An arginine projecting from a helix, near an exposed strand edge, marked the binding site on the target, a putative translation initiation inhibitor of the yjgF family from Alphaproteobacteria. All structures and binding changes described here were computed from models of each variant, and none was measured.

Target sequence: MERRKINAADAPVSVGGYSQAVEVRSPERTLYISGQIPVAADGTLPESFGDQARLVWRNIEAQLRAADMSLDNLVKVNVFLADRAYALENRAVRAEILQDRAPAMSVIITEIFDSAWLLEIEAIAVA

Starting 65-residue minibinder: SVPEKARGMTIEELLQYLEDALDIWAVAFKAGKSAESRAIIDFQAYVVEVAMDELRAKGAKFQVQ

A model of the two together, with the target as the first chain:
């Protein structure tokens, strides 16, 4: 399997620790992760955006572990935010979790199925 | 001042200034809710806005996510 980050010189520069594209050639496995919500297995729903975001990432990591993958396998991340006021907090939590990893990414402001969920994240991983 | 400093930067310097402000904001956010962290958060949010405004004024093509 071959994987490379692409940031075309003739398109806008990415700011915020993501790649404009990620190319994958000949993966053995592709994992499609459904939108993860900020609810724990025991039903706990944190109040703050920061705690909700960290929980969503923990739920993504749980799906990755069940597939014998890690955050290193992520190639695309789609973030859905309930309000644009969360943009900086979302980036802060993402930077904490992903560090120098730079998957392809979309961040969209939209209504989410339950109004108590301040964010939802779906992802794609390869191995 | 932050606006005066930003006006003196090139597009490449502004992109780095923006990235640095976003990173400092993130570190302060992770550190918690002290009065010191809140002051850093507020100041860096201001730096982010000034840098983005100046990038737009200079015609830079960039995308923040």
């Amino acid at each position: 399997m071959e994987r490379r980050k692409i940031n075309a010189a003739d398109a806008p520069v990415s700011v915020g620790g993501y790649s404009q594209a990620v190319e994958v050639r000949s993966p053995e496995r592709t994992l499609y992760i459904s939108g993860q919500i900020p609810v724990a297995a025991d039903g706990t729903l944190p109040e703050s955006f920061g705690d909700q975001a960290r929980l969503v990432w923990r739920n993504i990591e749980a799906q990755l572990r069940a597939a014998d993958m890690s955050l290193d396998n992520l190639v695309k991340v789609n973030v859905f935010l309930a309000d644009r006021a969360y943009a900086l907090e979302n980036r802060a939590v993402r930077a904490e979790i992903l560090q120098d990893r730079a998957p392809a990414m979309s961040v969209i402001i939209t209504e989410i199925f339950d109004s108590a969920w301040l964010l939802e994240i779906e992802a794609i991983a390869v191995a | 001042s932050v606006p005066e400093k930003a006006r003196g930067m090139t597009i490449e310097e502004l992109l780095q200034y923006l990235e640095d402000a976003l990173d400092i904001w993130a570190v302060a956010f992770k550190a918690g809710k002290s009065a010191e962290s809140r002051a850093i958060i507020d100041f860096q949010a201001y730096v982010v806005e000034v840098a983005m405004d100046e990038l737009r004024a200079k015609g830079a093509k960039f995308q923040v996510q």

In the starting model, the binder's second helix surrounded this arginine, Arg91, with Glu19, Leu22 and Asp23, while its Trp25, Ala26 and Phe29 covered the target helix around Ala92. Binder residues 61 to 65 paired with the target strand at Val13 and Val15. Each mutant was made from and compared with the baseline, the best design up to that point.

L22M+Y46H left predicted binding about the same. Leu22 had rested against target Arg91, and methionine kept that contact while also reaching target Leu88. Position 46, in the binder's third helix, made no lasting contact with the target as either tyrosine or histidine.

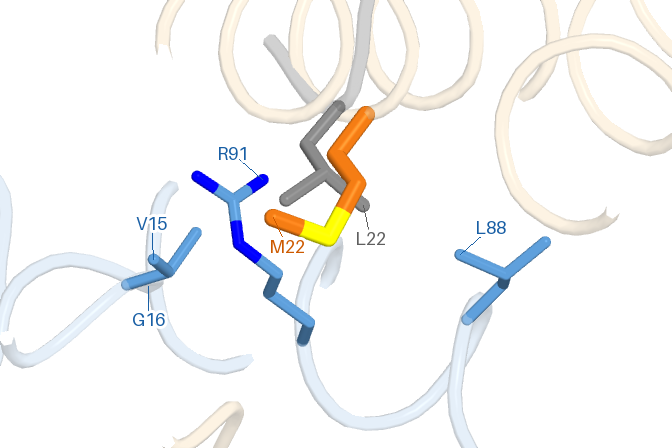
L22M near target Val15, Gly16, Leu88 and Arg91, with the old side chain in gray, the new one in orange and target residues in blue. In every panel, a dashed line is a polar contact in that particular model; only those that persist from model to model count as bonds in the text.

L15W+L22W was predicted to diminish binding sharply. In the second helix, Leu15 had only grazed target Val15, whereas Leu22 lay against target Arg91. Neither tryptophan could be placed reliably. Two bulky rings may have overcrowded spaces suited to leucine, but their effects could not be separated.

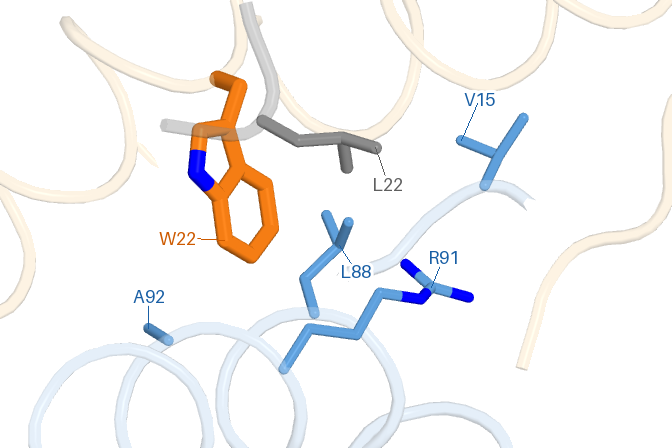
L22W with target Val15, Leu88, Arg91 and Ala92.

With F29N+Q63K, predicted binding diminished. Phe29 had covered target Glu89 and Ala92, but the smaller, polar asparagine scarcely reached Glu89. In the binder's strand, Lys63 preserved the backbone hydrogen bonds yet lost the glutamine's bond to target Gln20. Either loss could have mattered, and a new contact between binder Lys61 and target Pro12 did not compensate.

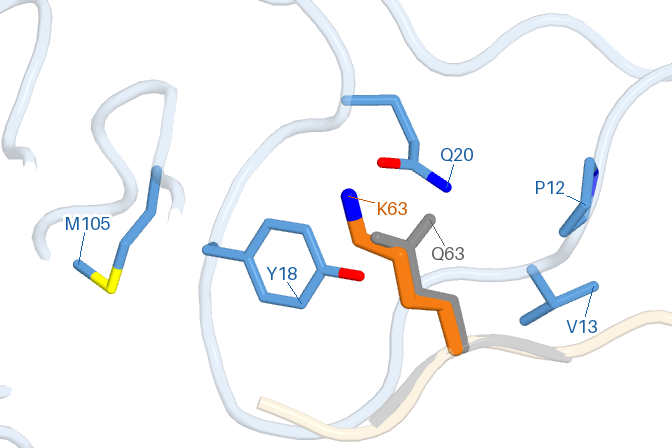
Q63K with target Pro12, Val13, Tyr18, Gln20 and Met105.

L15K+A26L greatly diminished modelled binding. Ala26 had sat against target Ala92, with Leu15 at the fringe of target Val15, and the mutant gave no dependable arrangement for comparison. Leucine may have been too large for the close approach of the two helices, or a charge may have been unwelcome at position 15.

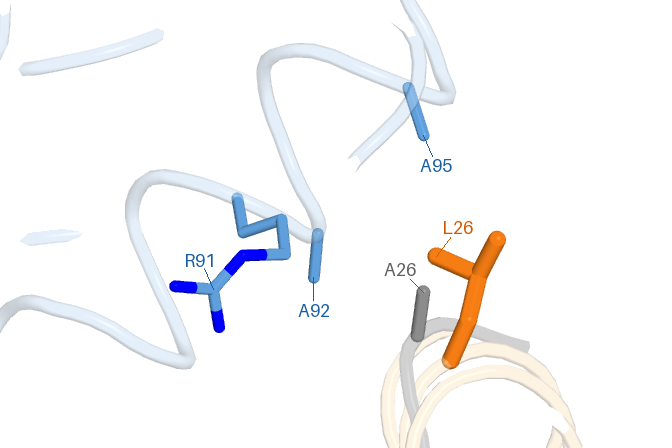
A26L with target Arg91, Ala92 and Ala95.

E19G was predicted to diminish binding. Glu19 had formed a salt bridge with target Arg91 and a hydrogen bond to the backbone of target Gly16, and glycine made neither. Losing these polar links probably accounted for the decline, although glycine also tends to loosen a helix.

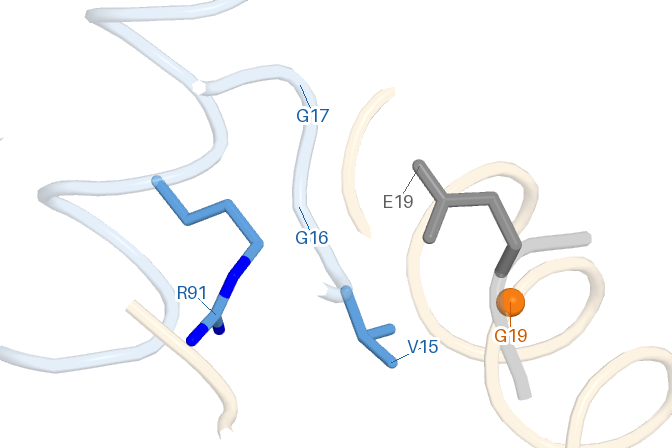
E19G with target Val15, Gly16, Gly17 and Arg91.

For L15N, computed binding diminished steeply. Leucine had only brushed target Val15, and asparagine similarly brushed target Val13 and Val15, so the contacts did not explain the result. The leucine may instead have supported the binder's own hydrophobic packing.

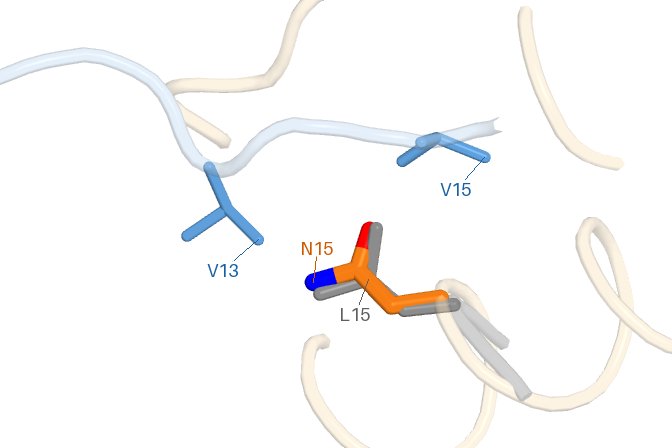
L15N with target Val13 and Val15.

L22M+I41R was predicted to boost binding, and both substitutions entered the baseline. Met22 lay against target Arg91 as leucine had, while position 41 in the third helix had no persistent target contact before or after. The contacts thus offered no clear reason for the gain. L22M had already appeared in a neutral pair, and neither substitution could be credited alone.

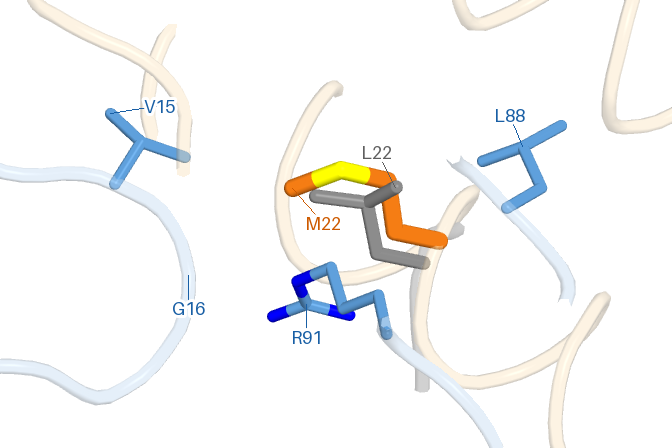
L22M with target Val15, Gly16, Leu88 and Arg91.

L15F made little difference to predicted binding and was not retained. Phenylalanine settled against target Val15, which leucine had only skimmed, but binder Glu19 lost its hydrogen bond to target Gly16. Tolerance of phenylalanine but not asparagine suggested that position 15 needed a hydrophobic side chain.

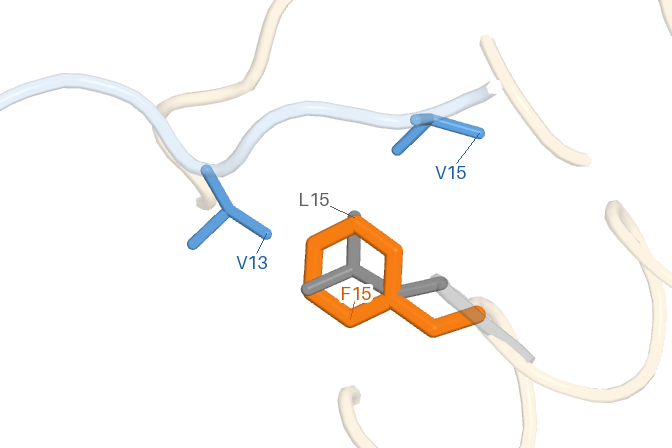
L15F with target Val13 and Val15.

Modelled binding held steady with L18Q, and the baseline stood. This second-helix position exchanged nonpolar contact with target Val15 for a hydrogen bond to target Arg91, and binder Met22 gained contacts with target Leu88 and Ala92. However, binder Glu19, Asp23 and Phe29 lost their respective links to target Gly16, Arg91 and Ala92. The gains and losses appeared to cancel.

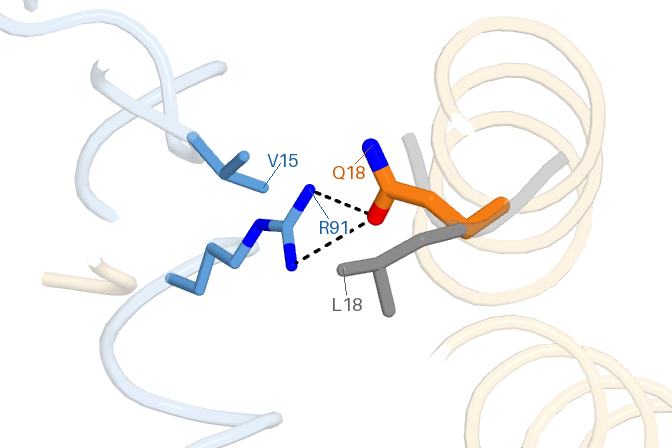
L18Q with target Val15 and Arg91.

W25V diminished predicted binding. The tryptophan had spanned target Leu88, Glu89 and Ala92, whereas valine reached only Leu88, and binder Gln65 also stopped packing against target Val107. A short, branched side chain was probably unable to cover this stretch of the target helix.

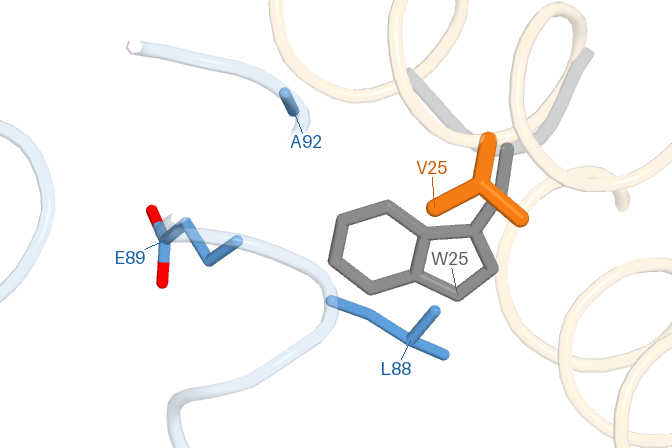
W25V with target Leu88, Glu89 and Ala92.

K30H had no appreciable effect on computed binding and was set aside. In the baseline, Lys30 only just reached target Glu96. Histidine lay against target Ala92 and Glu96 and hydrogen-bonded to target Arg54 and the Ala92 backbone, while binder Glu19 lost its bond to target Gly16. A richer set of local contacts therefore brought no net benefit.

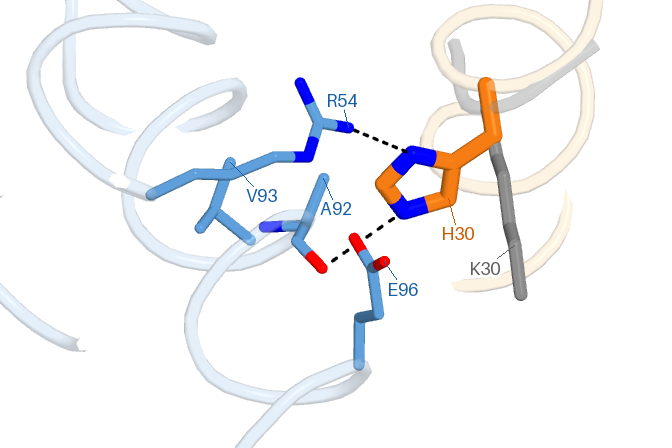
K30H with target Arg54, Ala92, Val93 and Glu96.

W25Y boosted predicted binding and joined L22M+I41R in the baseline. Tyrosine covered target Leu88, Glu89 and Ala92 just as tryptophan had. Nearby, binder Met22, Phe29 and Lys30 gained packing against target Val15, Val93 and Glu96, respectively, although binder Gln65 lost its packing against target Val107. The smaller ring may have let the helix seat more closely while keeping the reach that valine lacked.

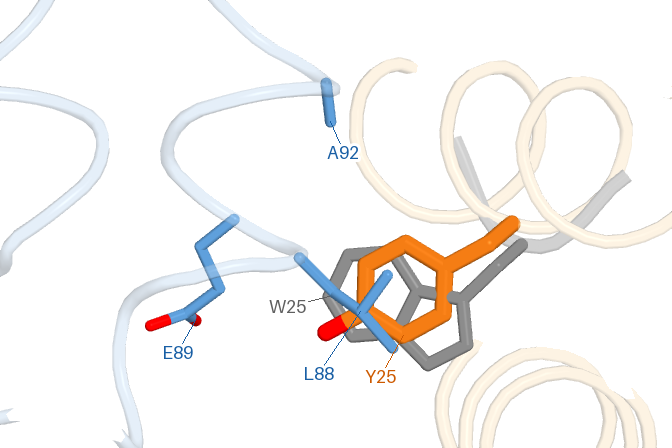
W25Y with target Leu88, Glu89 and Ala92.

Y46H alone left modelled binding essentially unchanged and was not adopted. Neither residue engaged the target consistently from the third helix. This made it less likely that Y46H had masked a benefit of L22M, and hinted that the gain from L22M+I41R involved Arg41.

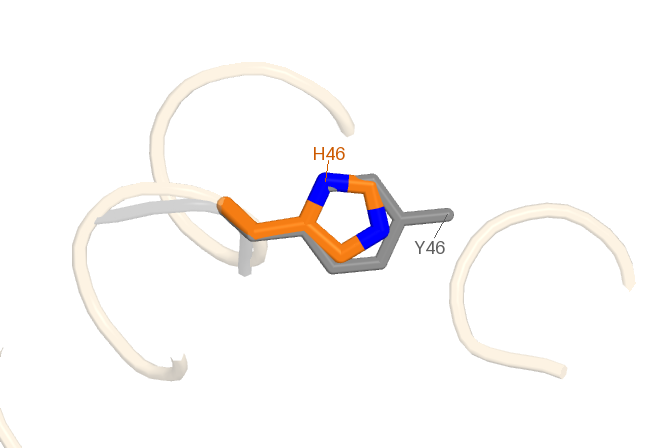
Y46H, with no target residue close enough to be drawn.

K33D+V64I was predicted to bind about as well as the baseline, which was kept. In a binder loop, aspartate gave up the faint contact of Lys33 with target Ser48. Val64 had only grazed target Val15 and Tyr18, whereas the larger isoleucine pressed against target Val15 and Arg91, and binder Glu19 also met Val15. The added packing produced no evident advantage in this pair.

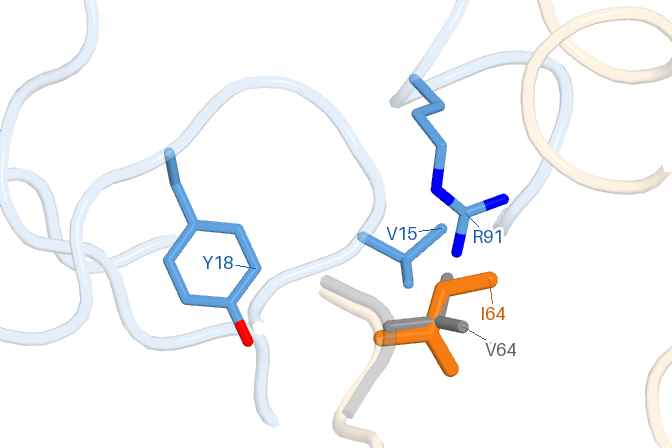
V64I with target Val15, Tyr18 and Arg91.

F29I+Q63E was predicted to diminish binding severely. Phe29 had contacted target Gly50, Glu89, Ala92 and Val93, of which isoleucine retained only Glu89. Glu63 kept the glutamine's hydrogen bonds, but binder Gln65 lost its bonds to the backbone of target Val15 and Met105, and binder Glu19 lost its bond to target Gly16. Some new packing by binder Val64 and Gln65 did not make up the difference. Both the missing ring and the added charge could have contributed.

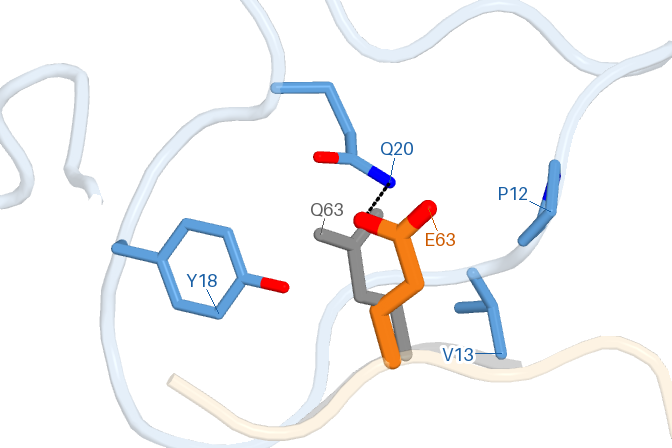
Q63E with target Pro12, Val13, Tyr18 and Gln20.

On its own, F29N diminished computed binding. Asparagine still touched target Glu89 and Ala92 but no longer reached Gly50 or Val93. Together with the two paired substitutions at position 29, this suggested that the broad phenyl ring filled the patch better than smaller side chains, whether polar or aliphatic.

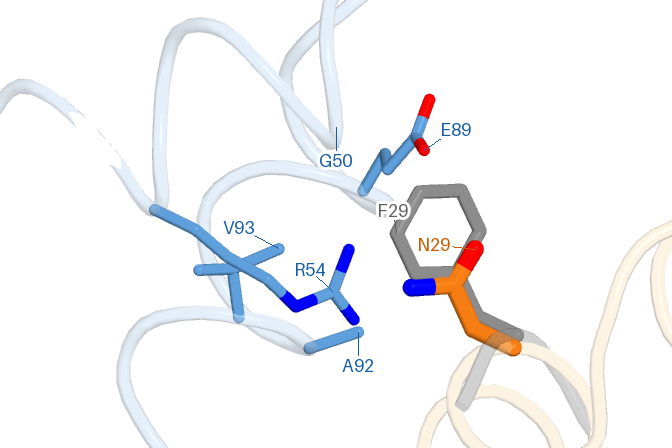
F29N with target Gly50, Arg54, Glu89, Ala92 and Val93.

Predicted binding diminished greatly with V48P. Val48 had lain at the margin of target Leu88, and proline made fuller contact there. Yet binder Met22, Asp23 and Phe29 lost their respective interactions with target Val15, Arg91 and Ala92. Proline cannot donate a backbone hydrogen bond, so it probably distorted the third helix and thereby shifted the second.

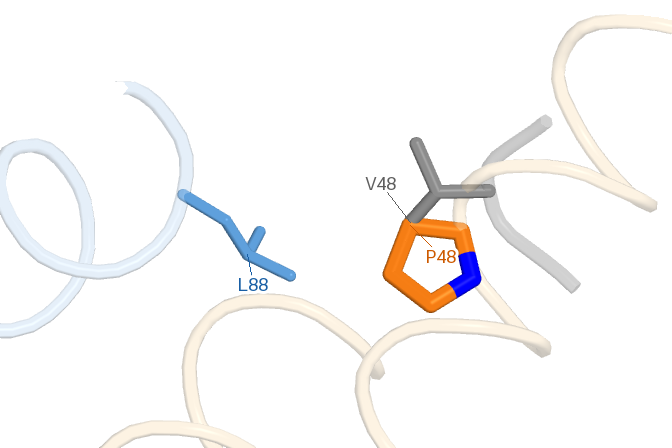
V48P with target Leu88.

R38K was neutral for predicted binding and was not carried forward. The exchange conserved a positive charge in the third helix, where neither side chain held a contact with the target. Binder Gln65 regained its packing against target Val107, without apparent consequence.

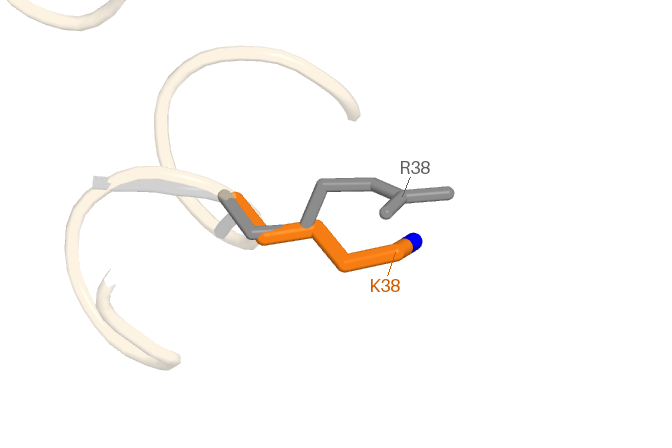
R38K, with no target residue near enough to be shown.

L18Y+E19Q was predicted to diminish binding. Tyr18 kept the leucine's contact with target Val15, but the uncharged Gln19 lost both the salt bridge to target Arg91 and the hydrogen bond to target Gly16. Binder Asp23 also lost its salt bridge, and Met22 and Tyr25 shed some packing, although binder Val64 and Gln65 picked up contacts with Arg91. The result agreed with E19G in pointing to a need for an acid at position 19, though an effect of Tyr18 could not be excluded.

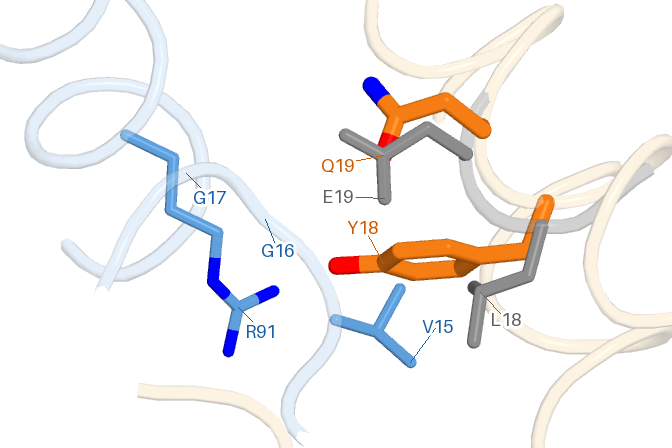
L18Y+E19Q with target Val15, Gly16, Gly17 and Arg91.

The best design overall carried L22M+W25Y+I41R. Together these substitutions were predicted to boost binding greatly over the starting design, and the interface was modelled with confidence.

Final sequence: SVPEKARGMTIEELLQYLEDAMDIYAVAFKAGKSAESRAIRDFQAYVVEVAMDELRAKGAKFQVQ

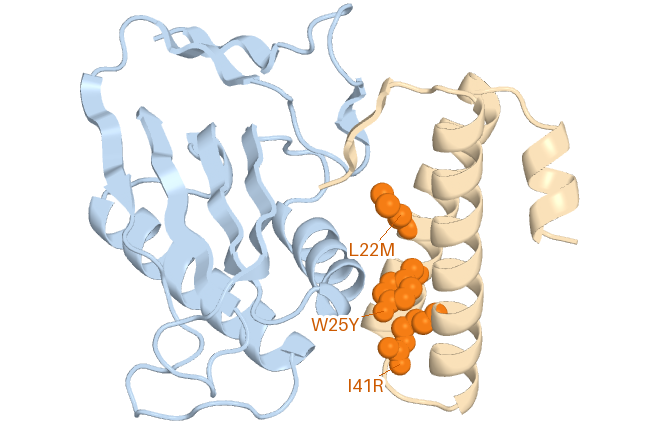
The final complex, with the target in pale blue, the binder in pale orange and the side chains changed by L22M+W25Y+I41R as orange spheres.

Overall, the predictions favored a binder that held the target with both a helix and a strand. Around target Arg91, they favored acids at binder positions 19 and 23, with methionine or leucine at 22. Along the target helix from Leu88 to Val93, they favored aromatic rings, specifically tyrosine at 25 and phenylalanine at 29, with a small alanine retained at 26. Binder residues 61, 63 and 65 supplied backbone pairing with target Val13 and Val15, and Gln63 and Gln65 added side-chain hydrogen bonds. The roles of Asp23, Ala26 and these strand residues rested on modelled contacts or paired substitutions rather than on single mutants. Position 15 fared best with leucine or phenylalanine despite its marginal location, while extra contacts at 30 and 64 brought no clear gain. The changes to avoid were removing the acid at 19, replacing the rings at 25 or 29 with small side chains, making 15 polar, putting proline into the third helix and, less certainly, adding bulk at 22 or 26.